# Fitting a minibinder to a CYTH domain

On a CYTH domain-containing protein from Oscillospiraceae, several strands and a neighbouring helical stretch form a largely hydrophobic surface, with charged side chains around it. A 63-residue minibinder covers this patch with two helices.

Target sequence: MEIERRWLVDRWPDLTPNTVLEMDQGYFAVRPAIRIRRETVVGGSTAYVLCFKGKGGLVREEIELELTSDHYHRLKAMLNKPMIQKEQRRFSLPGGLTLEVNSVDPQLDTGFFYAEVEFPDEASARSWTPGGELASYLSHEVTGQPGESMAAYWERTRT

Starting binder: RLFRFRIDRDDFEFLFLDDDDDDDRIVRFAYDVLRMFFVDGSVSRADARRVLRFLQRYYFRRP

Backbone model:
């Protein structure tokens, strides 16, 4: 299960990230979501993942399987569409939470930013409120809105 | 239509309405990928079962 809240934002936050990742990703299906993604930690290692996501907004069933580089590139070749390019920066929050901010396709007119926070349980997700400085930055919540998923973005931009 | 897929010793059944290209094509693709990676040893039996059971639950509500 994945429990997360999502916001639209328009810039990187004024915070120092603890991790920066470069990613590309693409979808074989959007209902359910079947996605492959390459995740490279800047200054670190690369991982490849195959992900299945179910229905839902705040709470969604998610299965993530690690791929070898060979399997990723074979699946990428089968997909044969321009991958979504994404930079993710991760920022520590109080209570052991992490703010993930994503810059999506900055080279394209469709490019945008979004932010997410993943929660350990539904109760903590529902009760959480951005603290002081983050309240204005995280003012446009889009959790559970169908057109605001990366799968929906893929579908409308890679047709 | 009733479709049955096998990973190792486990059978998985899917019932689809006569919407003939989308849902069964997605499940067949997922099965083919899982089977390919299962033979390679890059997907465990437990992980393959998790994915197929997930897909069963996803399509369970289909009339």
């Amino acid at each position: 299960m994945e429990i997360e809240r999502r916001w639209l934002v328009d810039r990187w936050p004024d915070l120092t990230p603890n991790t920066v990742l470069e990613m590309d990703q693409g979808y074989f299906a959007v209902r359910p979501a079947i996605r492959i993604r390459r995740e490279t930690v800047v200054g670190g290692s690369t991982a490849y993942v195959l992900c299945f996501k179910g229905k839902g907004g705040l709470v969604r069933e998610e299965i993530e399987l690690e791929l070898t580089s060979d399997h990723y590139h074979r699946l990428k070749a089968m997909l044969n569409k321009p991958m979504i390019q994404k930079e993710q920066r991760r920022f520590s929050l109080p209570g052991g939470l992490t703010l993930e901010v994503n810059s999506v396709d900055p080279q394209l007119d469709t490019g945008f930013f979004y932010a997410e926070v993943e929660f350990p349980d539904e109760a903590s997700a529902r009760s959480w409120t951005p603290g002081g400085e983050l309240a204005s930055y995280l003012s446009h919540e889009v959790t559970g809105q169908p057109g605001e998923s990366m799968a929906a973005y893929w579908e409308r931009t890679r047709t | 239509r009733l479709f049955r897929f096998r990973i190792d010793r486990d059978d998985f059944e899917f019932l689809f309405l006569d919407d003939d290209d989308d849902d069964d094509r997605i499940v067949r693709f997922a099965y083919d990928v899982l089977r390919m990676f299962f033979v390679d040893g890059s997907v465990s039996r437990a992980d393959a079962r998790r994915v197929l059971r997930f897909l069963q639950r996803y399509y369970f509500r289909r009339p």

The binder's first helix lays Phe29 on target Phe28, and Val33 and Phe37 on target Leu75. Its second helix sets Val51 and Phe54 against target Phe52, while Tyr58 reaches the adjoining loops.

Every structure and outcome here is computed, with nothing measured at the bench. Each variant is built from the incumbent, the best design so far, and compared with it.

## 1. Positions 33, 37 and 58

Do Val33 to Phe, Phe37 to Val and Tyr58 to Met disrupt association with the target?

Prediction: Yes, association weakens. In the incumbent, Val33 and Phe37 share target Leu75, and Tyr58 lies against target Arg31, Pro32, Gly54 and Lys55. The variant cannot be placed reliably, and no single mutation can be blamed.

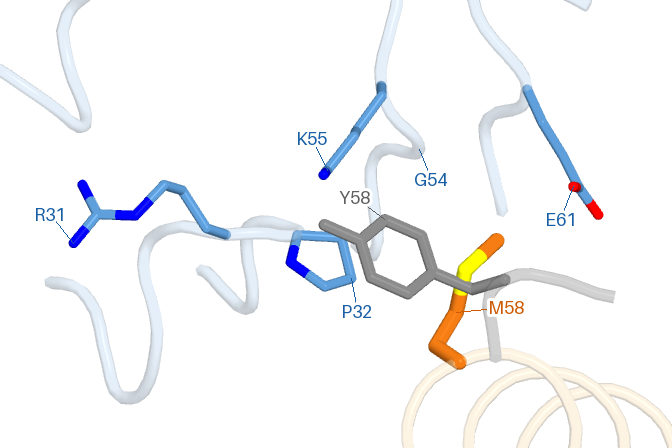
Tyr58 to Met, with the old side chain gray, the new one orange, and target residues including Arg31, Pro32 and Lys55 blue. In every panel, a dashed line is a polar contact in that particular model; the discussion ignores those that don't recur across predictions.

## 2. Position 57

Should I prioritize Arg57 to Ser?

Prediction: No, expected binding falls. Arg57, in the second helix, forms a salt bridge with target Glu61. The new pose is uncertain, but short, neutral serine cannot supply that charge pairing, which may explain the loss.

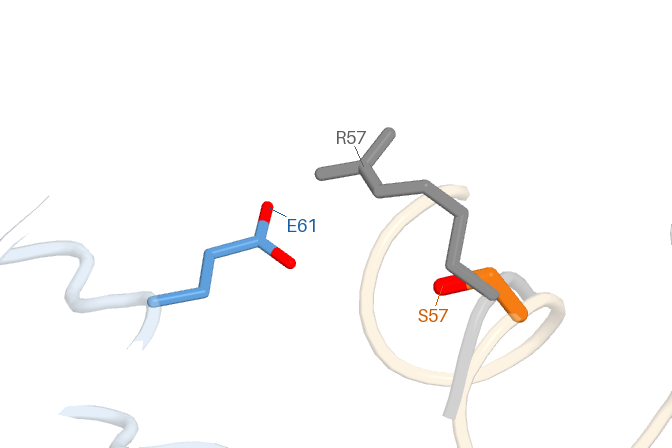
Arg57 to Ser beside target Glu61.

## 3. Position 37

How does Phe37 to Tyr affect binding?

Prediction: Negative. Phe37 rests on target Leu67, His71 and Leu75. Tyrosine adds a hydroxyl that may be awkward to bury there, though no dependable pose confirms this.

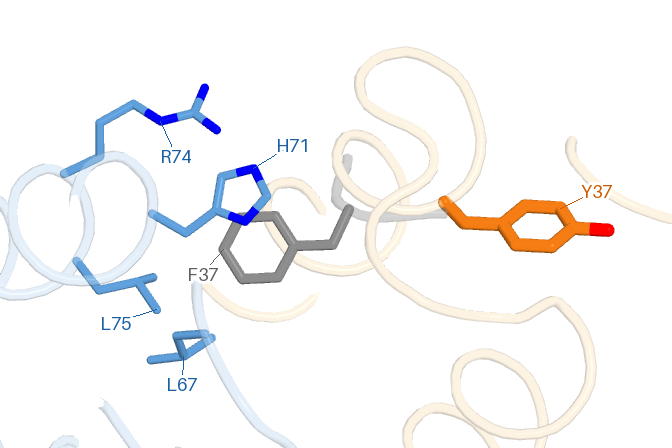
Phe37 to Tyr with target Leu67, His71, Arg74 and Leu75.

## 4. Position 37

Does Phe37 to Ser make the binder stick better?

Prediction: No, modelled binding worsens. The variant's contacts are unresolved, but small, polar serine would probably leave the target leucines poorly covered.

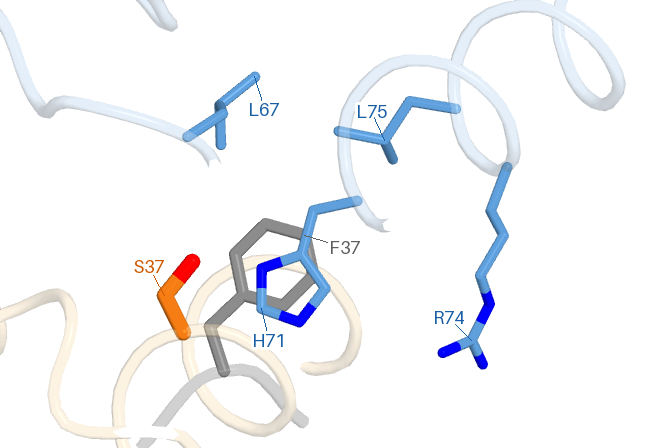
Phe37 to Ser near target Leu67, His71 and Leu75.

## 5. Position 37

Does Phe37 to Lys disrupt association?

Prediction: Yes, association suffers. Again no trustworthy pose emerges. Lysine would bring a charge to the leucines the ring covered, and together with tyrosine and serine it suggests a preference for nonpolar side chains here.

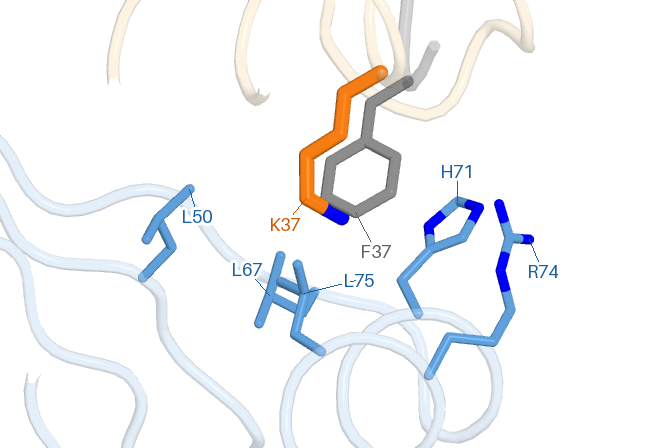
Phe37 to Lys, overlaid on the incumbent's pose, with target Leu50, Leu67, His71 and Leu75.

## 6. Position 40

Is Asp40 to Glu worth prioritizing?

Prediction: Yes, expected binding rises. At the end of the first helix, Asp40 touches and hydrogen-bonds to target His71. Glutamate keeps the hydrogen bond and adds a salt bridge to target Arg74, plausibly because its extra methylene supplies the reach. Glu40 is carried forward.

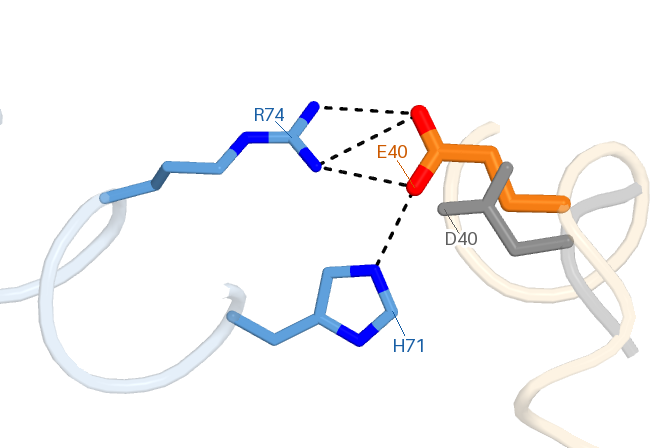
Asp40 to Glu with target His71 and Arg74.

## 7. Positions 29, 34 and 58

What is the effect of Phe29 to Tyr, Leu34 to Val and Tyr58 to Leu on binding?

Prediction: Strongly negative. In the incumbent, Phe29 meets target Phe28, Leu34 grazes target Leu65, and Tyr58 covers the loops. With no reliable pose, the damage cannot be traced to any one site.

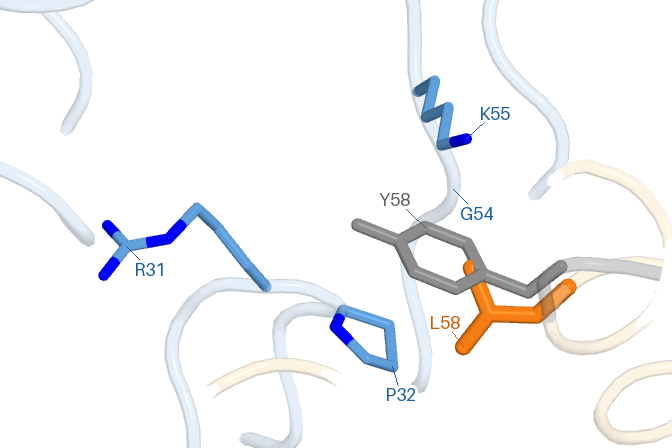
Tyr58 to Leu, overlaid on the incumbent's pose, with target Arg31, Pro32, Gly54 and Lys55.

## 8. Positions 30, 37 and 40

Would Ala30 to Arg, Phe37 to Tyr and Glu40 to Tyr help the binder stick?

Prediction: No, computed binding is far worse. The variant's placement is uncertain. Arginine may crowd the spot where Ala30 brushes target Phe52, Tyr37 has already fared poorly alone, and Tyr40 cannot form a salt bridge with target Arg74.

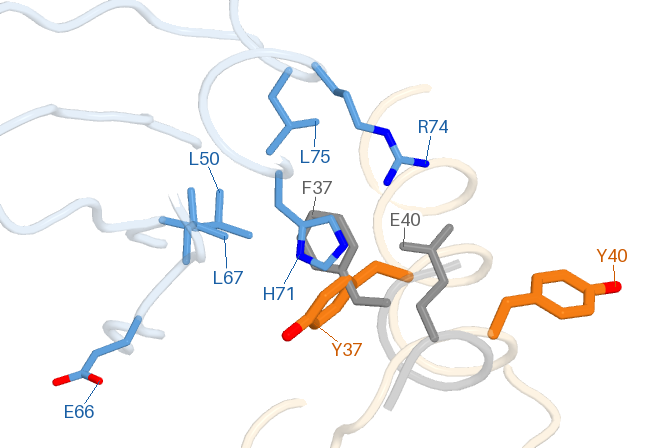
Phe37 to Tyr and Glu40 to Tyr, overlaid on the incumbent's pose, near target Leu67, His71, Arg74 and Leu75.

## 9. Positions 37 and 54

Do Phe37 to Leu and Phe54 to Leu disrupt association?

Prediction: No, they promote it. Leu37 keeps target Leu67 and His71 but releases Leu75. Leu54 keeps target Glu61 and Ile63, giving up Pro32, Phe52, Lys53 and Gly54. Elsewhere, binder Ile26 gains target Pro32, and Glu40 approaches the like-charged target Asp70.

These contacts do not readily explain a gain; perhaps smaller hydrophobic side chains let the helices settle more comfortably. Both leucines join the incumbent.

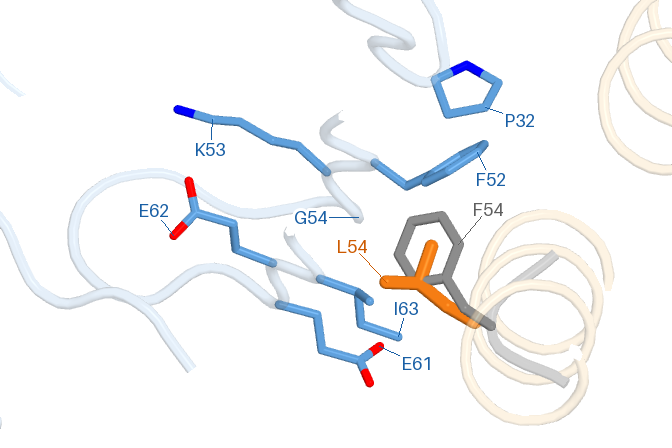
Phe54 to Leu with target Pro32, Phe52, Glu61 and Ile63.

## 10. Positions 40, 58 and 61

Should I prioritize Glu40 to Asp, Tyr58 to Gln and Arg61 to Lys?

Prediction: No, expected binding falls sharply. Asp40 loses the bridge to target Arg74. Gln58 hydrogen-bonds to the backbone of target Lys55 but no longer packs against it or Arg31, and loop residue 61 loses its faint touch on Lys55. Binder Ile26 also leaves target Pro32. A new hydrogen bond from binder Tyr59 to the target's Arg31 backbone apparently cannot compensate.

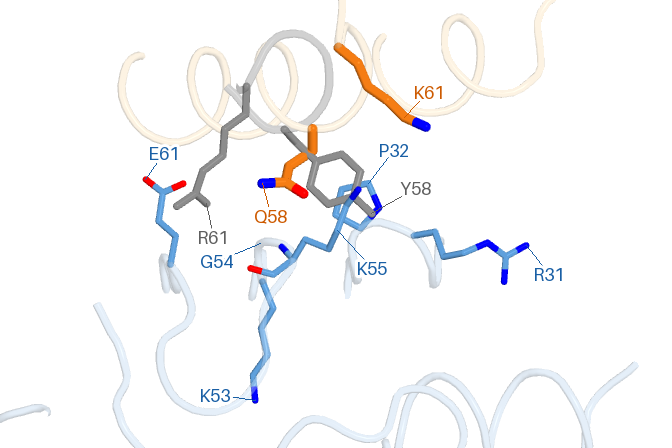
Tyr58 to Gln and Arg61 to Lys near target Arg31, Pro32, Gly54 and Lys55.

## 11. Position 56

What does Gln56 to Arg do to binding?

Prediction: Neutral. Neither side chain at this second-helix position makes lasting contact with the target, which likely explains why little changes. The incumbent keeps Gln56.

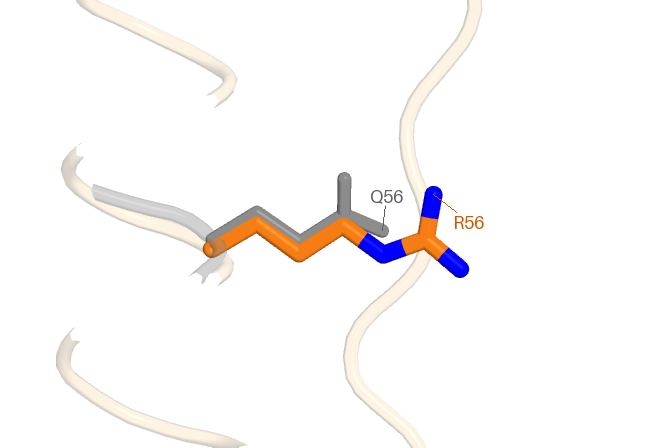
Gln56 to Arg, with no target residue close enough to draw.

## 12. Positions 24, 33 and 59

Do Asp24 to Ala, Val33 to Thr and Tyr59 to Phe make the binder stick better?

Prediction: Yes, modelled binding improves. Phe59 settles onto target Pro32, where tyrosine only skimmed Arg31 and Pro32, while binder Ile26 leaves that proline. Thr33 covers target Leu75 as the similarly shaped valine did, and position 24 has no stable contact either way. Better ring packing on proline is a plausible cause, but it is not isolated. All three mutations are carried forward.

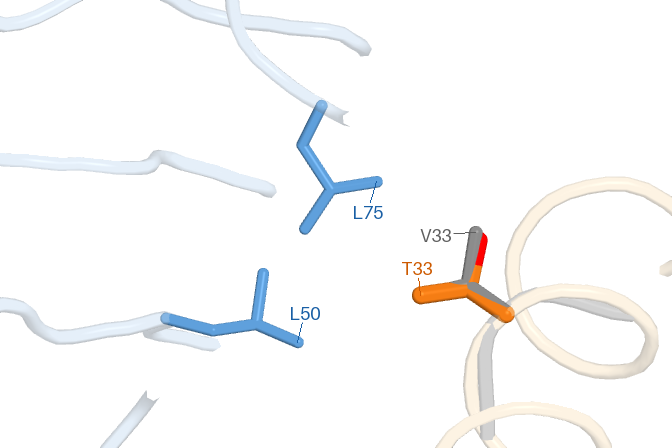
Val33 to Thr with target Leu50 and Leu75.

## 13. Positions 22, 32 and 40

Do Asp22 to Tyr, Asp32 to Gln and Glu40 to Asp disrupt association?

Prediction: Yes, association weakens. First-helix positions 22 and 32 make no steady contact before or after. Asp40 retains target His71 and avoids Asp70 but loses Arg74, while binder Ile26 regains target Pro32. The missing salt bridge is the likeliest cause, though the other mutations could act indirectly.

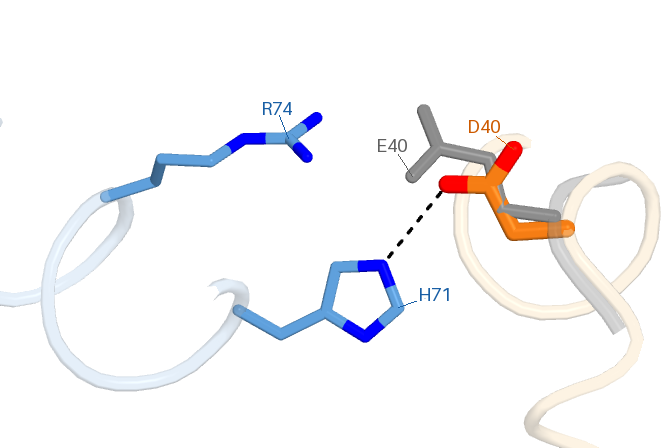
Glu40 to Asp with target His71 and Arg74.

## 14. Position 58

Does Tyr58 to Asn deserve priority?

Prediction: No, expected binding drops steeply. Asparagine keeps target Pro32 and hydrogen-bonds to the Lys55 backbone, but surrenders the ring's packing on Arg31, Gly54 and Lys55. Binder Leu54 gains target Phe52 and Glu40 moves clear of target Asp70, without rescuing the variant. This lone mutation suggests that broad coverage of the loops matters more than a hydrogen bond.

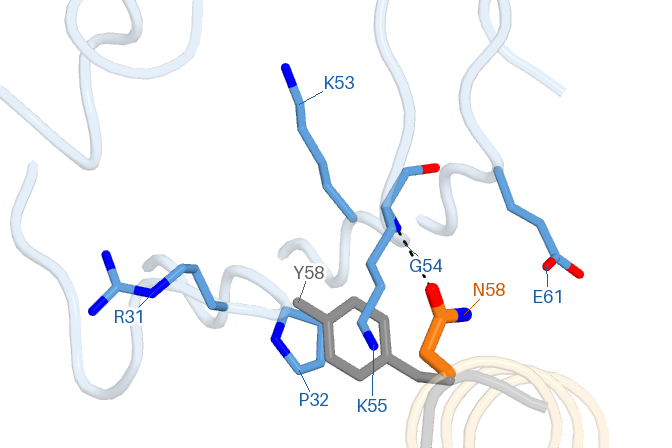
Tyr58 to Asn with target Arg31, Pro32, Gly54 and Lys55.

## 15. Positions 16, 33 and 37

What is the effect of Phe16 to Tyr, Thr33 to Val and Leu37 to Phe on binding?

Prediction: Strongly negative. Position 16, on a binder strand, stays out of the interface, and Val33 keeps target Leu75. Phe37 regains that leucine, and binder Ile26 and Leu54 pick up target Pro32 and Phe52. However, binder Phe29 loses target Met78, Leu34 loses target Phe52, and Glu40 shifts away from target Asp70. The larger ring may unseat the first helix, although it is not tested alone.

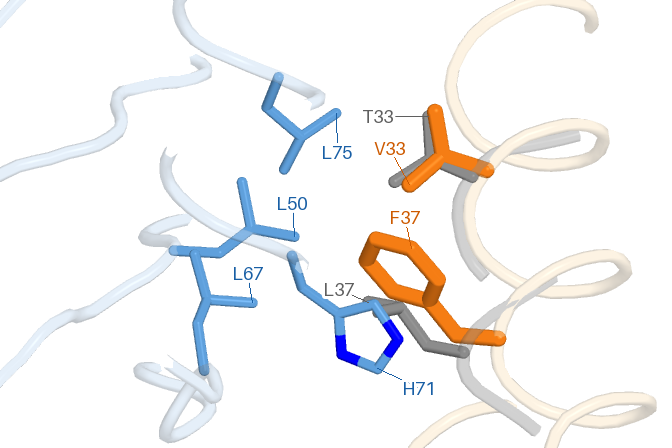
Leu37 to Phe and Thr33 to Val with target Leu50, Leu67, His71 and Leu75.

## 16. Position 62

Does Arg62 to Glu help the binder stick?

Prediction: No, computed binding stays about level. The charge reversal falls in the binder's terminal loop, where neither residue steadily engages the target. The incumbent keeps Arg62.

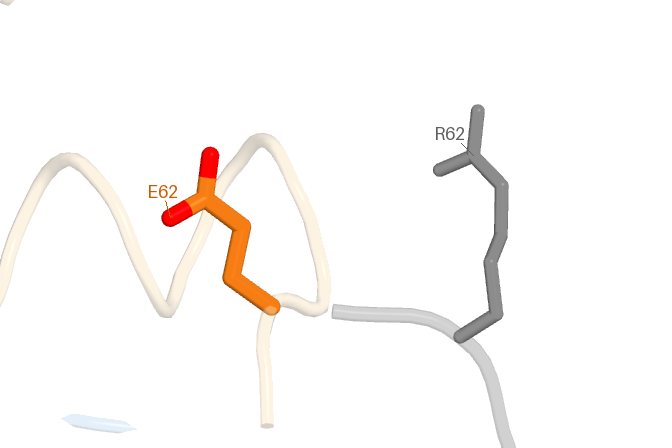
Arg62 to Glu, with the old binder overlaid on the new pose and no target residue near enough to draw.

## What this target wants

The best design is variant 12, predicted to bind far better than the start through a confidently modelled interface. It carries Asp24 to Ala, Val33 to Thr, Phe37 to Leu, Asp40 to Glu, Phe54 to Leu and Tyr59 to Phe.

Final binder: RLFRFRIDRDDFEFLFLDDDDDDARIVRFAYDTLRMLFVEGSVSRADARRVLRLLQRYFFRRP

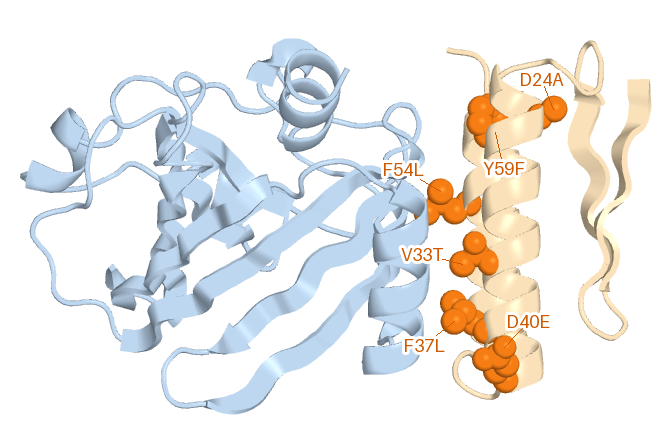
The final complex, with the target pale blue, the binder pale orange and side chains that differ from the start as orange spheres.

The predictions favor a hydrophobic centre: binder Phe29 on target Phe28 and Met78, Leu34 and Val51 on target Phe52, and compact Thr33 on target Leu75. They prefer leucines to phenylalanines at binder positions 37 and 54, at least as a pair. At the loops they favor aromatic rings, especially Tyr58, with Phe59 beside it on target Pro32. Long charged side chains complete the interface, Glu40 reaching target Arg74 and Arg57 pairing with target Glu61.

They disfavor polar or charged residues at binder position 37, shortening either salt-bridging side chain, and trading the Tyr58 ring for a smaller amide. Changing charge at positions 56 and 62, away from steady contact, is expected to do little.